The target was a rubrerythrin diiron-binding domain-containing protein from a bacterium of candidate division WOR-3, or possibly one domain of that protein. The binder, a nanobody, faced a helical site that mixed hydrophobic side chains with lysines and glutamates.

Target sequence: MFTQSEIINIAVAVEESGFEFYKEAEKIAPKELKEVFEFLAKEEIKHKELFEEILRGLKGQEERRINDEDYEQYVKAIGHLAVFKKNELKEKIASLNTPEKIISFAIEMEITSINYYTFLLEVEPEKNRPLLNQIIAEERKHLKTLTGILEKLQK

Starting nanobody: QVQLQESGGGLVQTGGSLRLSCKASGRTRFIRFVAWSRQAPGKQREFVASINTFDGTTYYSGSVKGRFTVSRDNAKETVYLQMNDLKPEDSAVYYCAATLEYIDPYDLEEYRYWGRGTQVTVSS

Backbone model:
Amino acid sequence: MFTQSEIINIAVAVEESGFEFYKEAEKIAPKELKEVFEFLAKEEIKHKELFEEILRGLKGQEERRINDEDYEQYVKAIGHLAVFKKNELKEKIASLNTPEKIISFAIEMEITSINYYTFLLEVEPEKNRPLLNQIIAEERKHLKTLTGILEKLQK
Amino acid sequence: QVQLQESGGGLVQTGGSLRLSCKASGRTRFIRFVAWSRQAPGKQREFVASINTFDGTTYYSGSVKGRFTVSRDNAKETVYLQMNDLKPEDSAVYYCAATLEYIDPYDLEEYRYWGRGTQVTVSS
């Protein structure tokens, strides 16, 4: 069973993995895409800090437990898919040997984040909903940036 | 990486027209939005119009809607601002701006690249 701190810590880890991915992608990207990856990396840090603020608000409080088998399996799957150790990330990026593959993986990461943060809307207190909706809206803008770039690359 | 050059400014009488050009050069392949802004002496920079270069969608401030038209030439990497029925309050330095990210097209703070500007003066 997961506490609210545990599910928000997964969101922090998702954002950290996104930051590390975009930093590594920036290093190997064509010059025309480096600034986009730099921007997206900064956005991931901003979102990580916002989730860390939620965690600080939980400190010293009794936490509600999420007692739902489907949610538990879902949260475990997200942690497996979207959270990378540093060495795993470098190996993954090395296998993405074209700009199209890098952008496609970034799209998958953004979709996974949107999916997870939408789940957080169902389980988080009402006071956190405005912040979650802001983060989700920003992630959707990132997705539009990335899908537009992929379309241009494929032409 | 992207450089923007405005042209087409000048002196015009009230009720007249001007067409401004914003030519983009450098690494322009992924420019998503191009905006026009303006700044009069002693005032803050304000949004005028923008275009999403991927799909052609246009956006206007209320003060220019119906009088100004933003458009682009796909082949020349150029965005135009057609300004009709000009008024003295339209007098300003006009700047073009561009960015690669999908952003709020009205939010000038999100635009990454900026030109040097072109002066528009509308006489009474």
């Amino acid at each position: 069973m997961f506490t609210q701190s545990e599910i928000i810590n997964i969101a922090v880890a998702v954002e950290e993995s996104g930051f590390e991915f975009y930093k590594e992608a920036e290093k190997i990207a064509p010059k025309e895409l480096k600034e986009v990856f730099e921007f997206l990396a900064k956005e991931e840090i901003k979102h990580k800090e916002l989730f860390e603020e939620i965690l600080r608000g939980l400190k010293g409080q009794e936490e509600r437990r999420i007692n739902d088998e489907d949610y538990e399996q879902y949260v475990k799957a997200i942690g497996h898919l979207a959270v990378f150790k540093k060495n795993e990330l470098k190996e993954k990026i090395a296998s993405l040997n074209t700009p199209e593959k890098i952008i496609s993986f970034a799209i998958e990461m953004e979709i996974t984040s949107i999916n997870y943060y939408t789940f957080l809307l169902e389980v988080e207190p009402e006071k956190n909903r405005p912040l979650l909706n802001q983060i989700i809206a920003e992630e959707r803008k990132h997705l539009k940036t990335l899908t537009g770039i992929l379309e241009k690359l494929q032409k | 990486q992207v450089q923007l050059q405005e042209s087409g400014g000048g002196l015009v009488q009230t009720g007249g027209s001007l067409r401004l050009s914003c030519k983009a050069s450098g690494r322009t392949r992924f420019i998503r939005f191009v905006a026009w802004s303006r700044q009069a002496p002693g005032k803050q920079r304000e949004f005028v119009a923008s275009i999403n270069t991927f799909d052609g969608t246009t956006y206007y401030s209320g003060s220019v809607k119906g009088r100004f038209t933003v458009s682009r030439d796909n082949a020349k990497e150029t965005v135009y601002l057609q300004m009709n029925d000009l008024k003295p309050e339209d007098s300003a330095v006009y700047y073009c701006a561009a960015t690669l990210e999908y952003i709020d097209p009205y939010d000038l703070e999100e635009y990454r690249y900026w030109g040097r500007g072109t002066q528009v003066t509308v006489s009474s």

Structures and outcomes were computed rather than measured, with each substitution judged by how a prediction model scored the interface. Residues are numbered sequentially along each chain, not by an antibody scheme. Every variant was made from the best design so far.

## Variant 1: L100A

L100A shortened a leucine in the nanobody's third binding loop, CDR3, that rested against target V36. The substitution was predicted to be severely damaging, and the nanobody could no longer be placed reliably on the target. Alanine is nonpolar but very small, so the position probably needed leucine's reach to cover the valine.

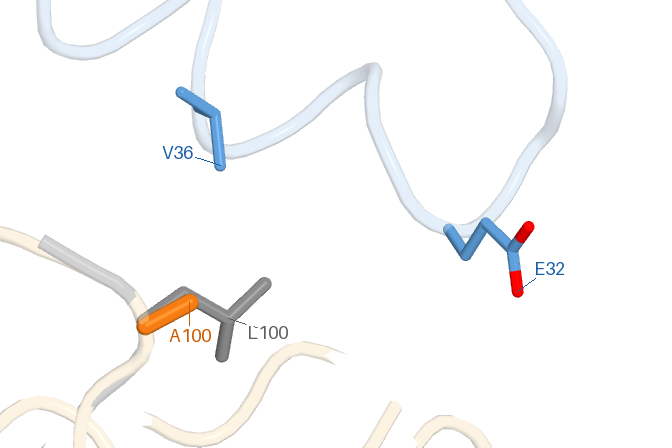
L100A overlaid on the earlier pose, with the old side chain in gray, the new one in orange, and target E32 and V36 in blue. These views use one predicted model apiece and draw its polar contacts as dashes; the discussion ignores those that don't recur across predictions.

## Variant 2: F30I and E101K

F30I changed a CDR1 phenylalanine nestled among target E32, L33, I149, K152 and L153. E101K reversed the charge of a CDR3 residue lying against target F39 and T145. The pair was far inferior by the score and gave no dependable binding geometry. Isoleucine may have filled the ring's space poorly, or lysine may have been unwelcome on a lysine-rich surface, but the two effects could not be separated.

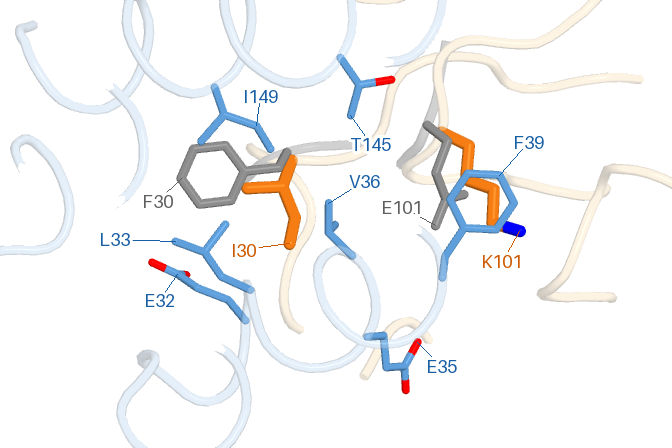
F30I and E101K on the earlier pose, with target residues including L33, F39, T145 and I149.

## Variant 3: R27E and R32Q

Two CDR1 arginines were replaced. R27 lay against target K31 and E32, with its positive charge near the lysine's, while R32 hydrogen-bonded to the backbone of target K144. The predicted effect was positive, and both substitutions were carried forward.

E27 kept the same neighbors and formed a salt bridge with target K31, whereas Q32 only grazed target K144 and T145. Turning repulsion into attraction was a plausible benefit, though removing the other arginine from near a target lysine could also have helped.

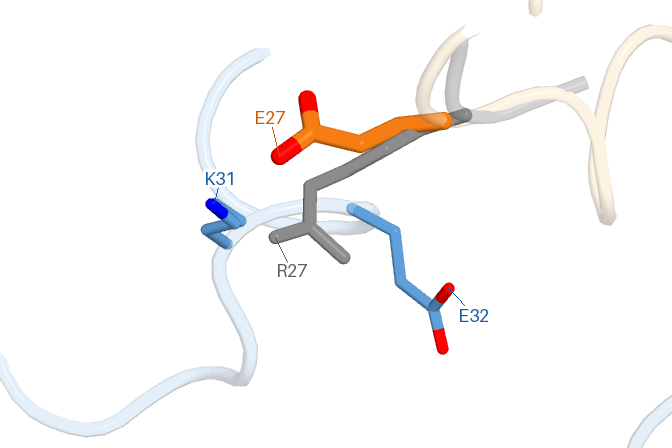
R27E beside target K31 and E32.

## Variant 4: F30Q and D104A

F30Q put a polar amide where the ring had met target L33, I149 and L153. D104A trimmed a CDR3 aspartate that just brushed target K141. Together they were predicted to be highly damaging, leaving the nanobody's placement uncertain. Lost hydrophobic packing at position 30 seemed the likelier cause, although D104A could not be cleared.

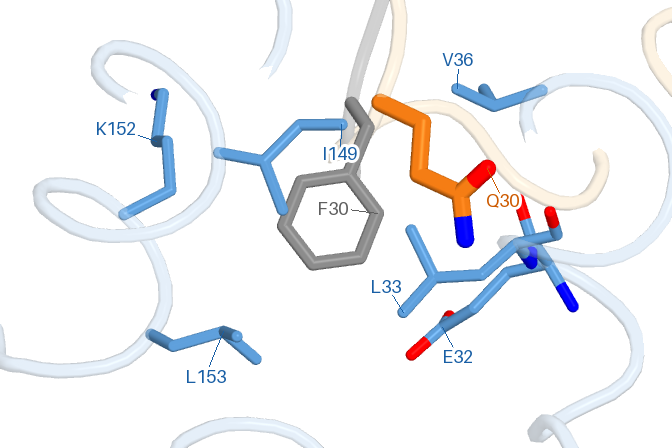
F30Q superimposed on the earlier pose, near target L33, V36, I149 and L153.

## Variant 5: F30R and Y113V

Here arginine replaced F30 in the same hydrophobic patch, and valine replaced Y113, a CDR3 residue hydrogen-bonded to target E35. The predicted effect was strongly negative, and no trustworthy arrangement of the complex emerged. Burying a charge among nonpolar side chains is costly, and valine has no hydroxyl to offer a glutamate, so either change might have hurt.

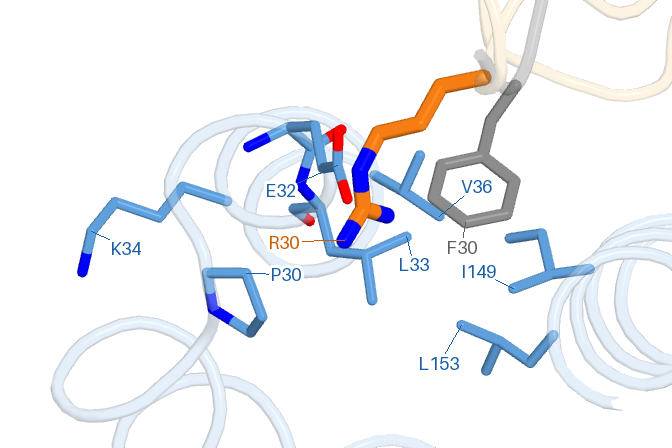
F30R placed on the earlier pose, with target residues including E32, L33, I149 and L153.

## Variant 6: E101L

E101L exchanged the CDR3 glutamate leaning on target F39 for a leucine. This variant was superior by the score and became the best design so far.

L101 touched both V36 and F39 of the target. Nearby, binder L100 and Y113 gained packing against target E35, while framework residue Q1 lost its hydrogen bond to it. A hydrophobic side chain probably suited this spot because it could cover the valine and phenylalanine without the cost of stripping water from a charge.

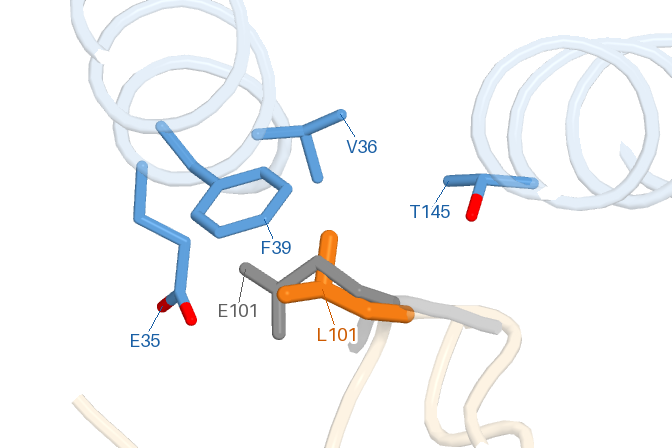
E101L with target E35, V36, F39 and T145.

## Variant 7: R112Q

In CDR3, R112 lay along target E35 and formed a salt bridge with it. Replacing it with glutamine was predicted to be tolerated, with no clear gain, so the substitution was not kept.

Q112 rested on target F39 instead, and binder Y113 lost its packing against target E35. New hydrogen bonds involving backbone atoms joined binder Q1, R29 and Q32 to target E35, K152 and T145, respectively. These gains may have offset the missing salt bridge.

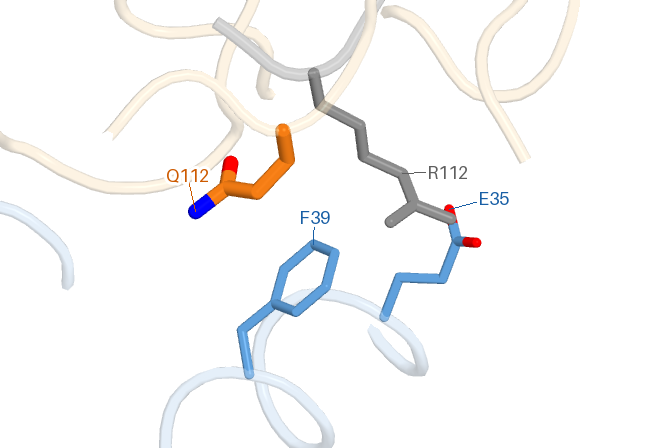
R112Q next to target E35 and F39.

## Variant 8: Q32D and D104H

Both original residues made only marginal contact, Q32 with target K144 and T145, and D104 with target K141. The variant was far inferior by the score. Neither D32 nor H104 held a consistent contact with the target, and the loss of such faint contacts did not explain so large a drop.

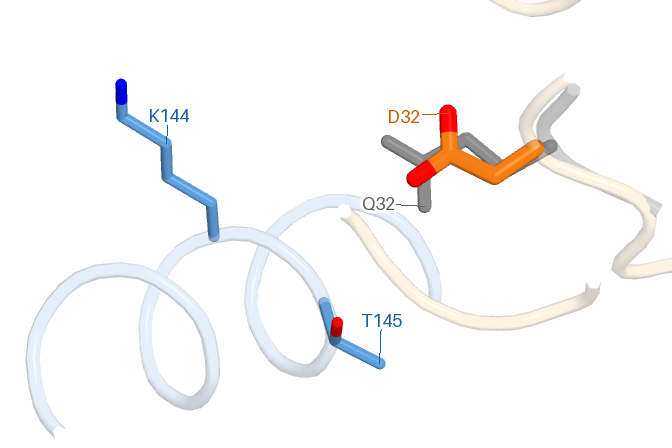
Q32D with target K144 and T145.

## Variant 9: F30E and F54Y

F30E put an acid in place of the ring that lay among target L33, I149 and L153. F54Y added a hydroxyl to a CDR2 ring resting on target G148 and K152. The predicted effect was sharply negative, with no reliable pose. A carboxylate in hydrophobic surroundings was the more obvious suspect, though this variant did not isolate it.

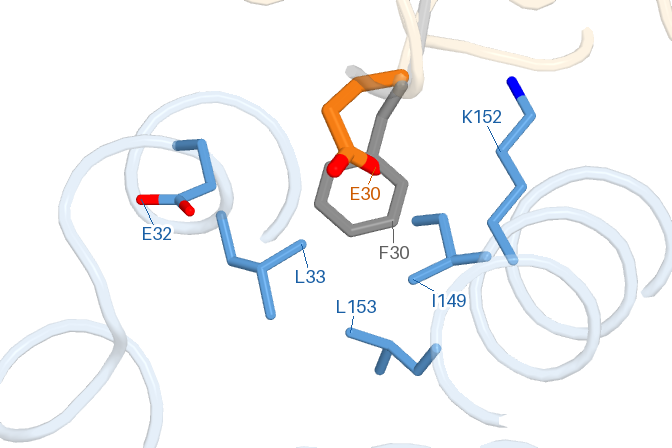
F30E amid target E32, L33, I149, K152 and L153.

## Variant 10: F30W and F54Q

At the same two positions, F30W enlarged the ring facing target L33 and I149, while F54Q removed the ring over target G148 and K152. This combination was predicted to be very damaging, and the model again could not settle on a placement. Tryptophan may have been too bulky, or glutamine a poor substitute for a flat ring lying over a glycine.

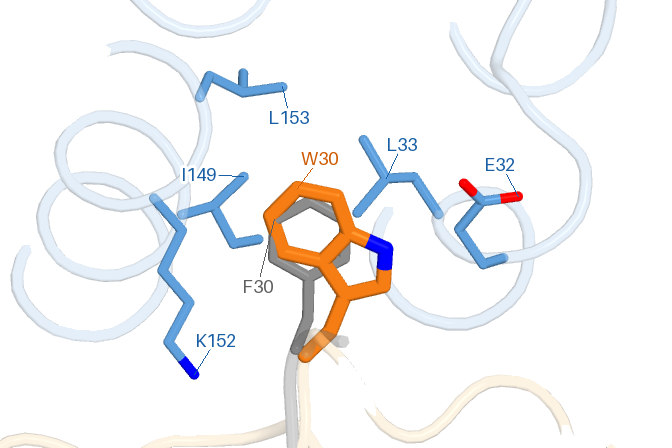
F30W with target E32, L33, I149, K152 and L153.

## Variant 11: E27R and F54Y

E27R reverted the glutamate paired with target K31, and F54Y again altered the ring on target G148 and K152. The result was about equal by the score, and neither substitution was adopted.

R27 once more put a positive charge near target K31, while Y54 kept the phenylalanine's contacts. The salt bridge thus seemed dispensable here, unless tyrosine compensated for it. That Y54 could be accommodated also pointed toward F30E as the main problem in variant 9.

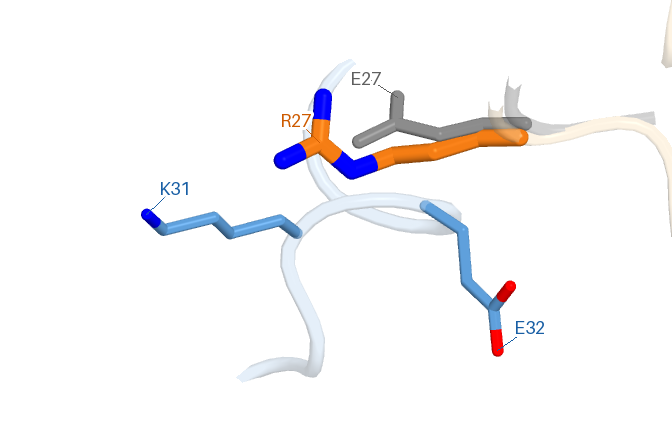
E27R alongside target K31 and E32.

## Variant 12: L101M and Y113R

Within CDR3, L101 had been covering target V36 and F39, and Y113 both touched and hydrogen-bonded to target E35. The two substitutions were predicted to be tolerated, leaving the best design so far unchanged.

M101 kept leucine's partners and also reached target L40 and T145. R113 formed a salt bridge with target E35, but binder R112 now sat near the like charge of target K42. Each replacement plausibly preserved its position's role, one as a hydrophobic cover and the other as a partner for the glutamate.

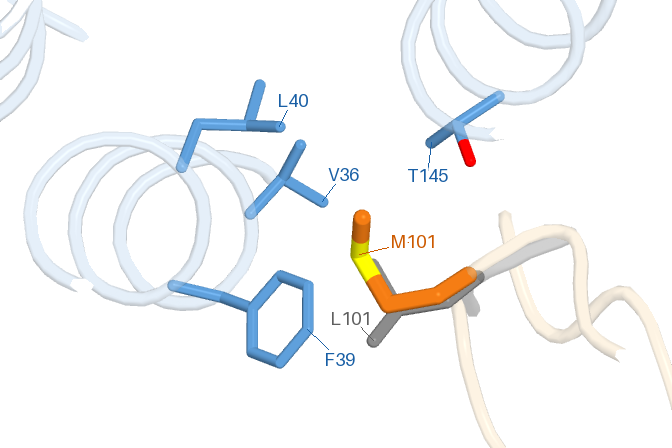
L101M with target V36, F39, L40 and T145.

## Variant 13: T99S and R112Q

T99S removed a methyl group from a CDR3 residue with no stable target contact, and R112Q again replaced the arginine paired with target E35. The combination was predicted to be advantageous, and both substitutions were kept.

S99 made no lasting contact either, and Q112 settled against target F39. The backbones of binder Q1 and R29 gained hydrogen bonds to target E35 and K152. Meanwhile, target E35 lost its packing with binder Y113 and came near the like charge of binder E27. Since R112Q alone had been neutral, T99S apparently tipped the balance, at least alongside glutamine. The contacts did not show how, though a small adjustment of the loop was possible.

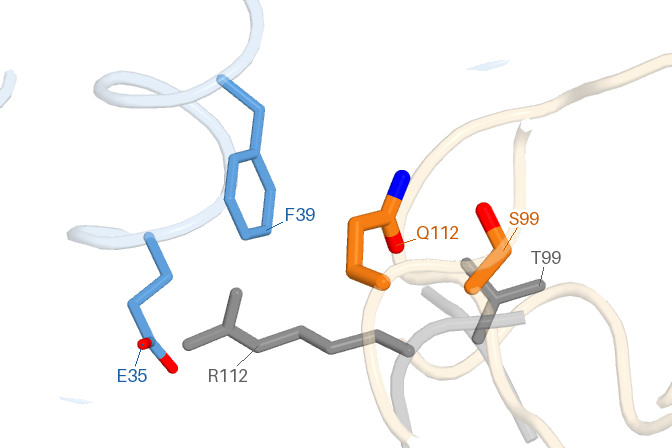
R112Q and T99S, shown with target E35 and F39.

## Variant 14: E27Y and Y113M

E27Y replaced the glutamate bridging to target K31. Y113M replaced a tyrosine that now touched target F39 as well as hydrogen-bonding to target E35. The predicted effect was negative.

Y27 still lay against target K31 and E32, but without a salt bridge, and M113 had no persistent contact. The backbone of binder V2 gained a hydrogen bond to target E35. Because variant 11 had tolerated losing the salt bridge, the loss of Y113 was a reasonable but unproven explanation.

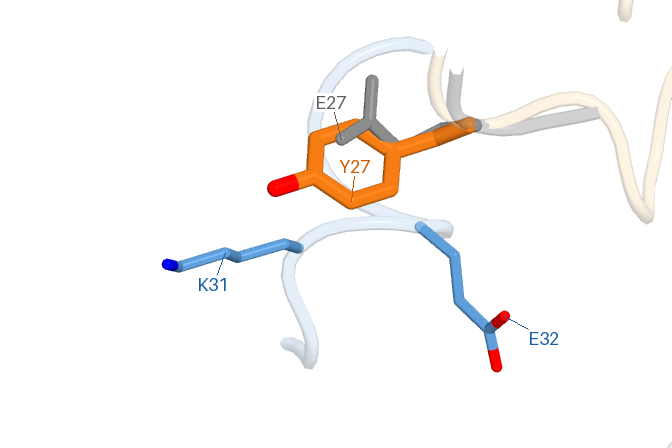
E27Y near target K31 and E32.

## Variant 15: E27R and Q112R

Two starting arginines returned, replacing E27, the partner of target K31, and Q112, which lay on target F39. This variant was markedly inferior by the score.

R27 faced the like charge of target K31, and R112 found no steady partner, failing to recover its old salt bridge. The backbone hydrogen bonds from binder Q1 and R29 also vanished. Arginine at either position had made little difference in variants 7 and 11, so this large penalty may have depended on combining them or on the presence of S99.

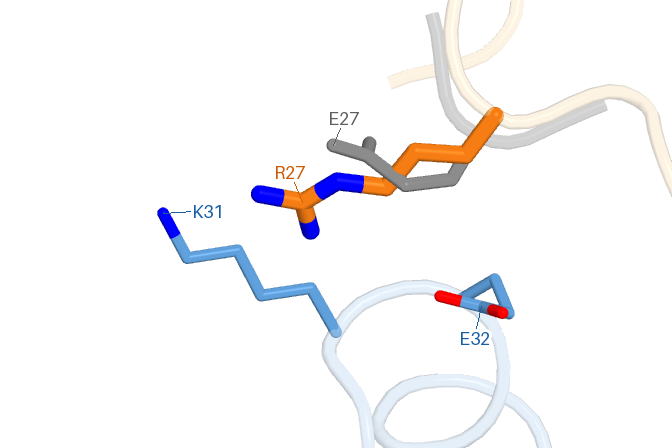
E27R with target K31 and E32.

## Variant 16: L101H

L101H swapped the CDR3 leucine, by now resting against target F39 and L40, for a polar ring. It was predicted to be strongly damaging.

H101 did touch target V36 and F39, but binder L100, Q112 and Y113 all lost their packing on F39. Histidine, more rigid and polar than leucine or methionine, probably disturbed the whole cluster around that target ring.

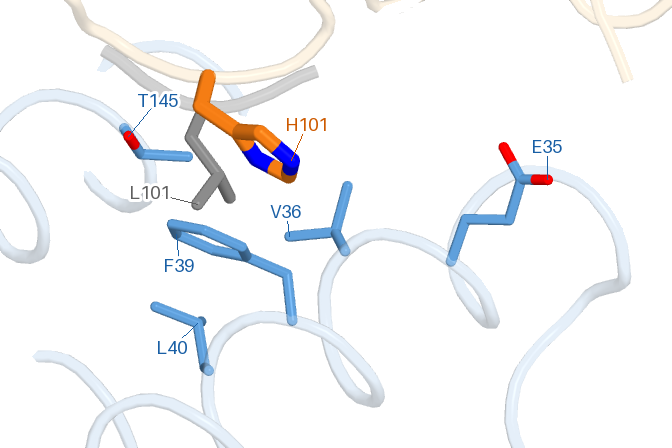
L101H among target E35, V36, F39, L40 and T145.

## Variant 17: F30Y and E110I

F30Y added a hydroxyl to the ring set among target E32, L33, I149, K152 and L153. E110I replaced a CDR3 glutamate that formed a salt bridge with target K141. The predicted effect was negative, and neither was retained.

Y30 kept most of the ring's neighbors but lost target L153, while I110 made no stable contact. Binder Q32 gained packing on target T145, and binder R29 lost a salt bridge to target E32. Poorer ring fit, the missing salt bridges, or both could have been responsible.

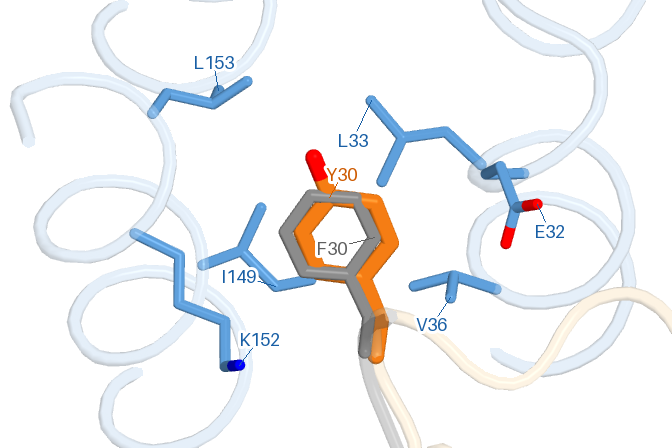
F30Y with target E32, L33, V36, I149, K152 and L153.

## What the predictions favored

The best design overall was variant 13, carrying R27E, R32Q, T99S, E101L and R112Q. It was far superior to the starting nanobody by the score, and its interface was predicted with confidence.

Final nanobody: QVQLQESGGGLVQTGGSLRLSCKASGETRFIQFVAWSRQAPGKQREFVASINTFDGTTYYSGSVKGRFTVSRDNAKETVYLQMNDLKPEDSAVYYCAASLLYIDPYDLEEYQYWGRGTQVTVSS

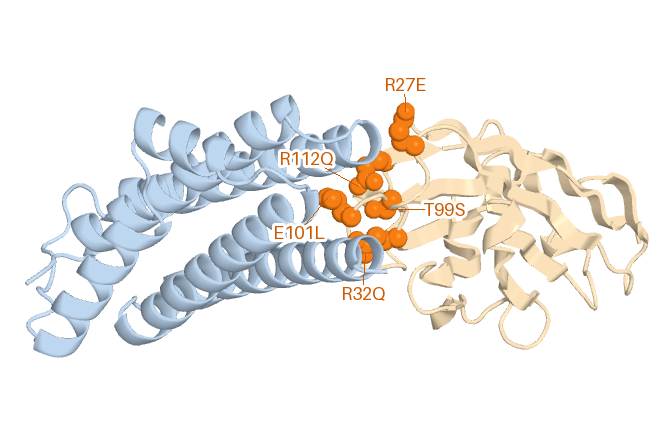
The whole final complex, with the target in pale blue, the nanobody in pale orange, and side chains that differ from the start as orange spheres.

The predictions favored a binder that covered two hydrophobic areas. Around target V36, F39 and L40, they preferred sizeable nonpolar side chains at binder positions 100 and 101. Leucine served at both, and methionine at 101 was tolerated alongside Y113R. Against target L33, I149 and L153, they favored keeping F30. Every variant that replaced it fared worse, although each carried a second substitution.

Around that core, the favored design had an aromatic ring at position 54 over target G148, a hydrogen-bond donor at 113 for target E35, and the never-varied Y102 against target K141, K144 and T145. Binder E27 and E110 paired with target lysines, though neither was tested alone, and S99 with Q112 helped as a pair.

The clearest things to avoid, by these predictions, were shrinking L100 to alanine and placing a charged or polar residue at 101. They also argued against replacing F30, combining Q32D with D104H, and restoring arginine at both 27 and 112.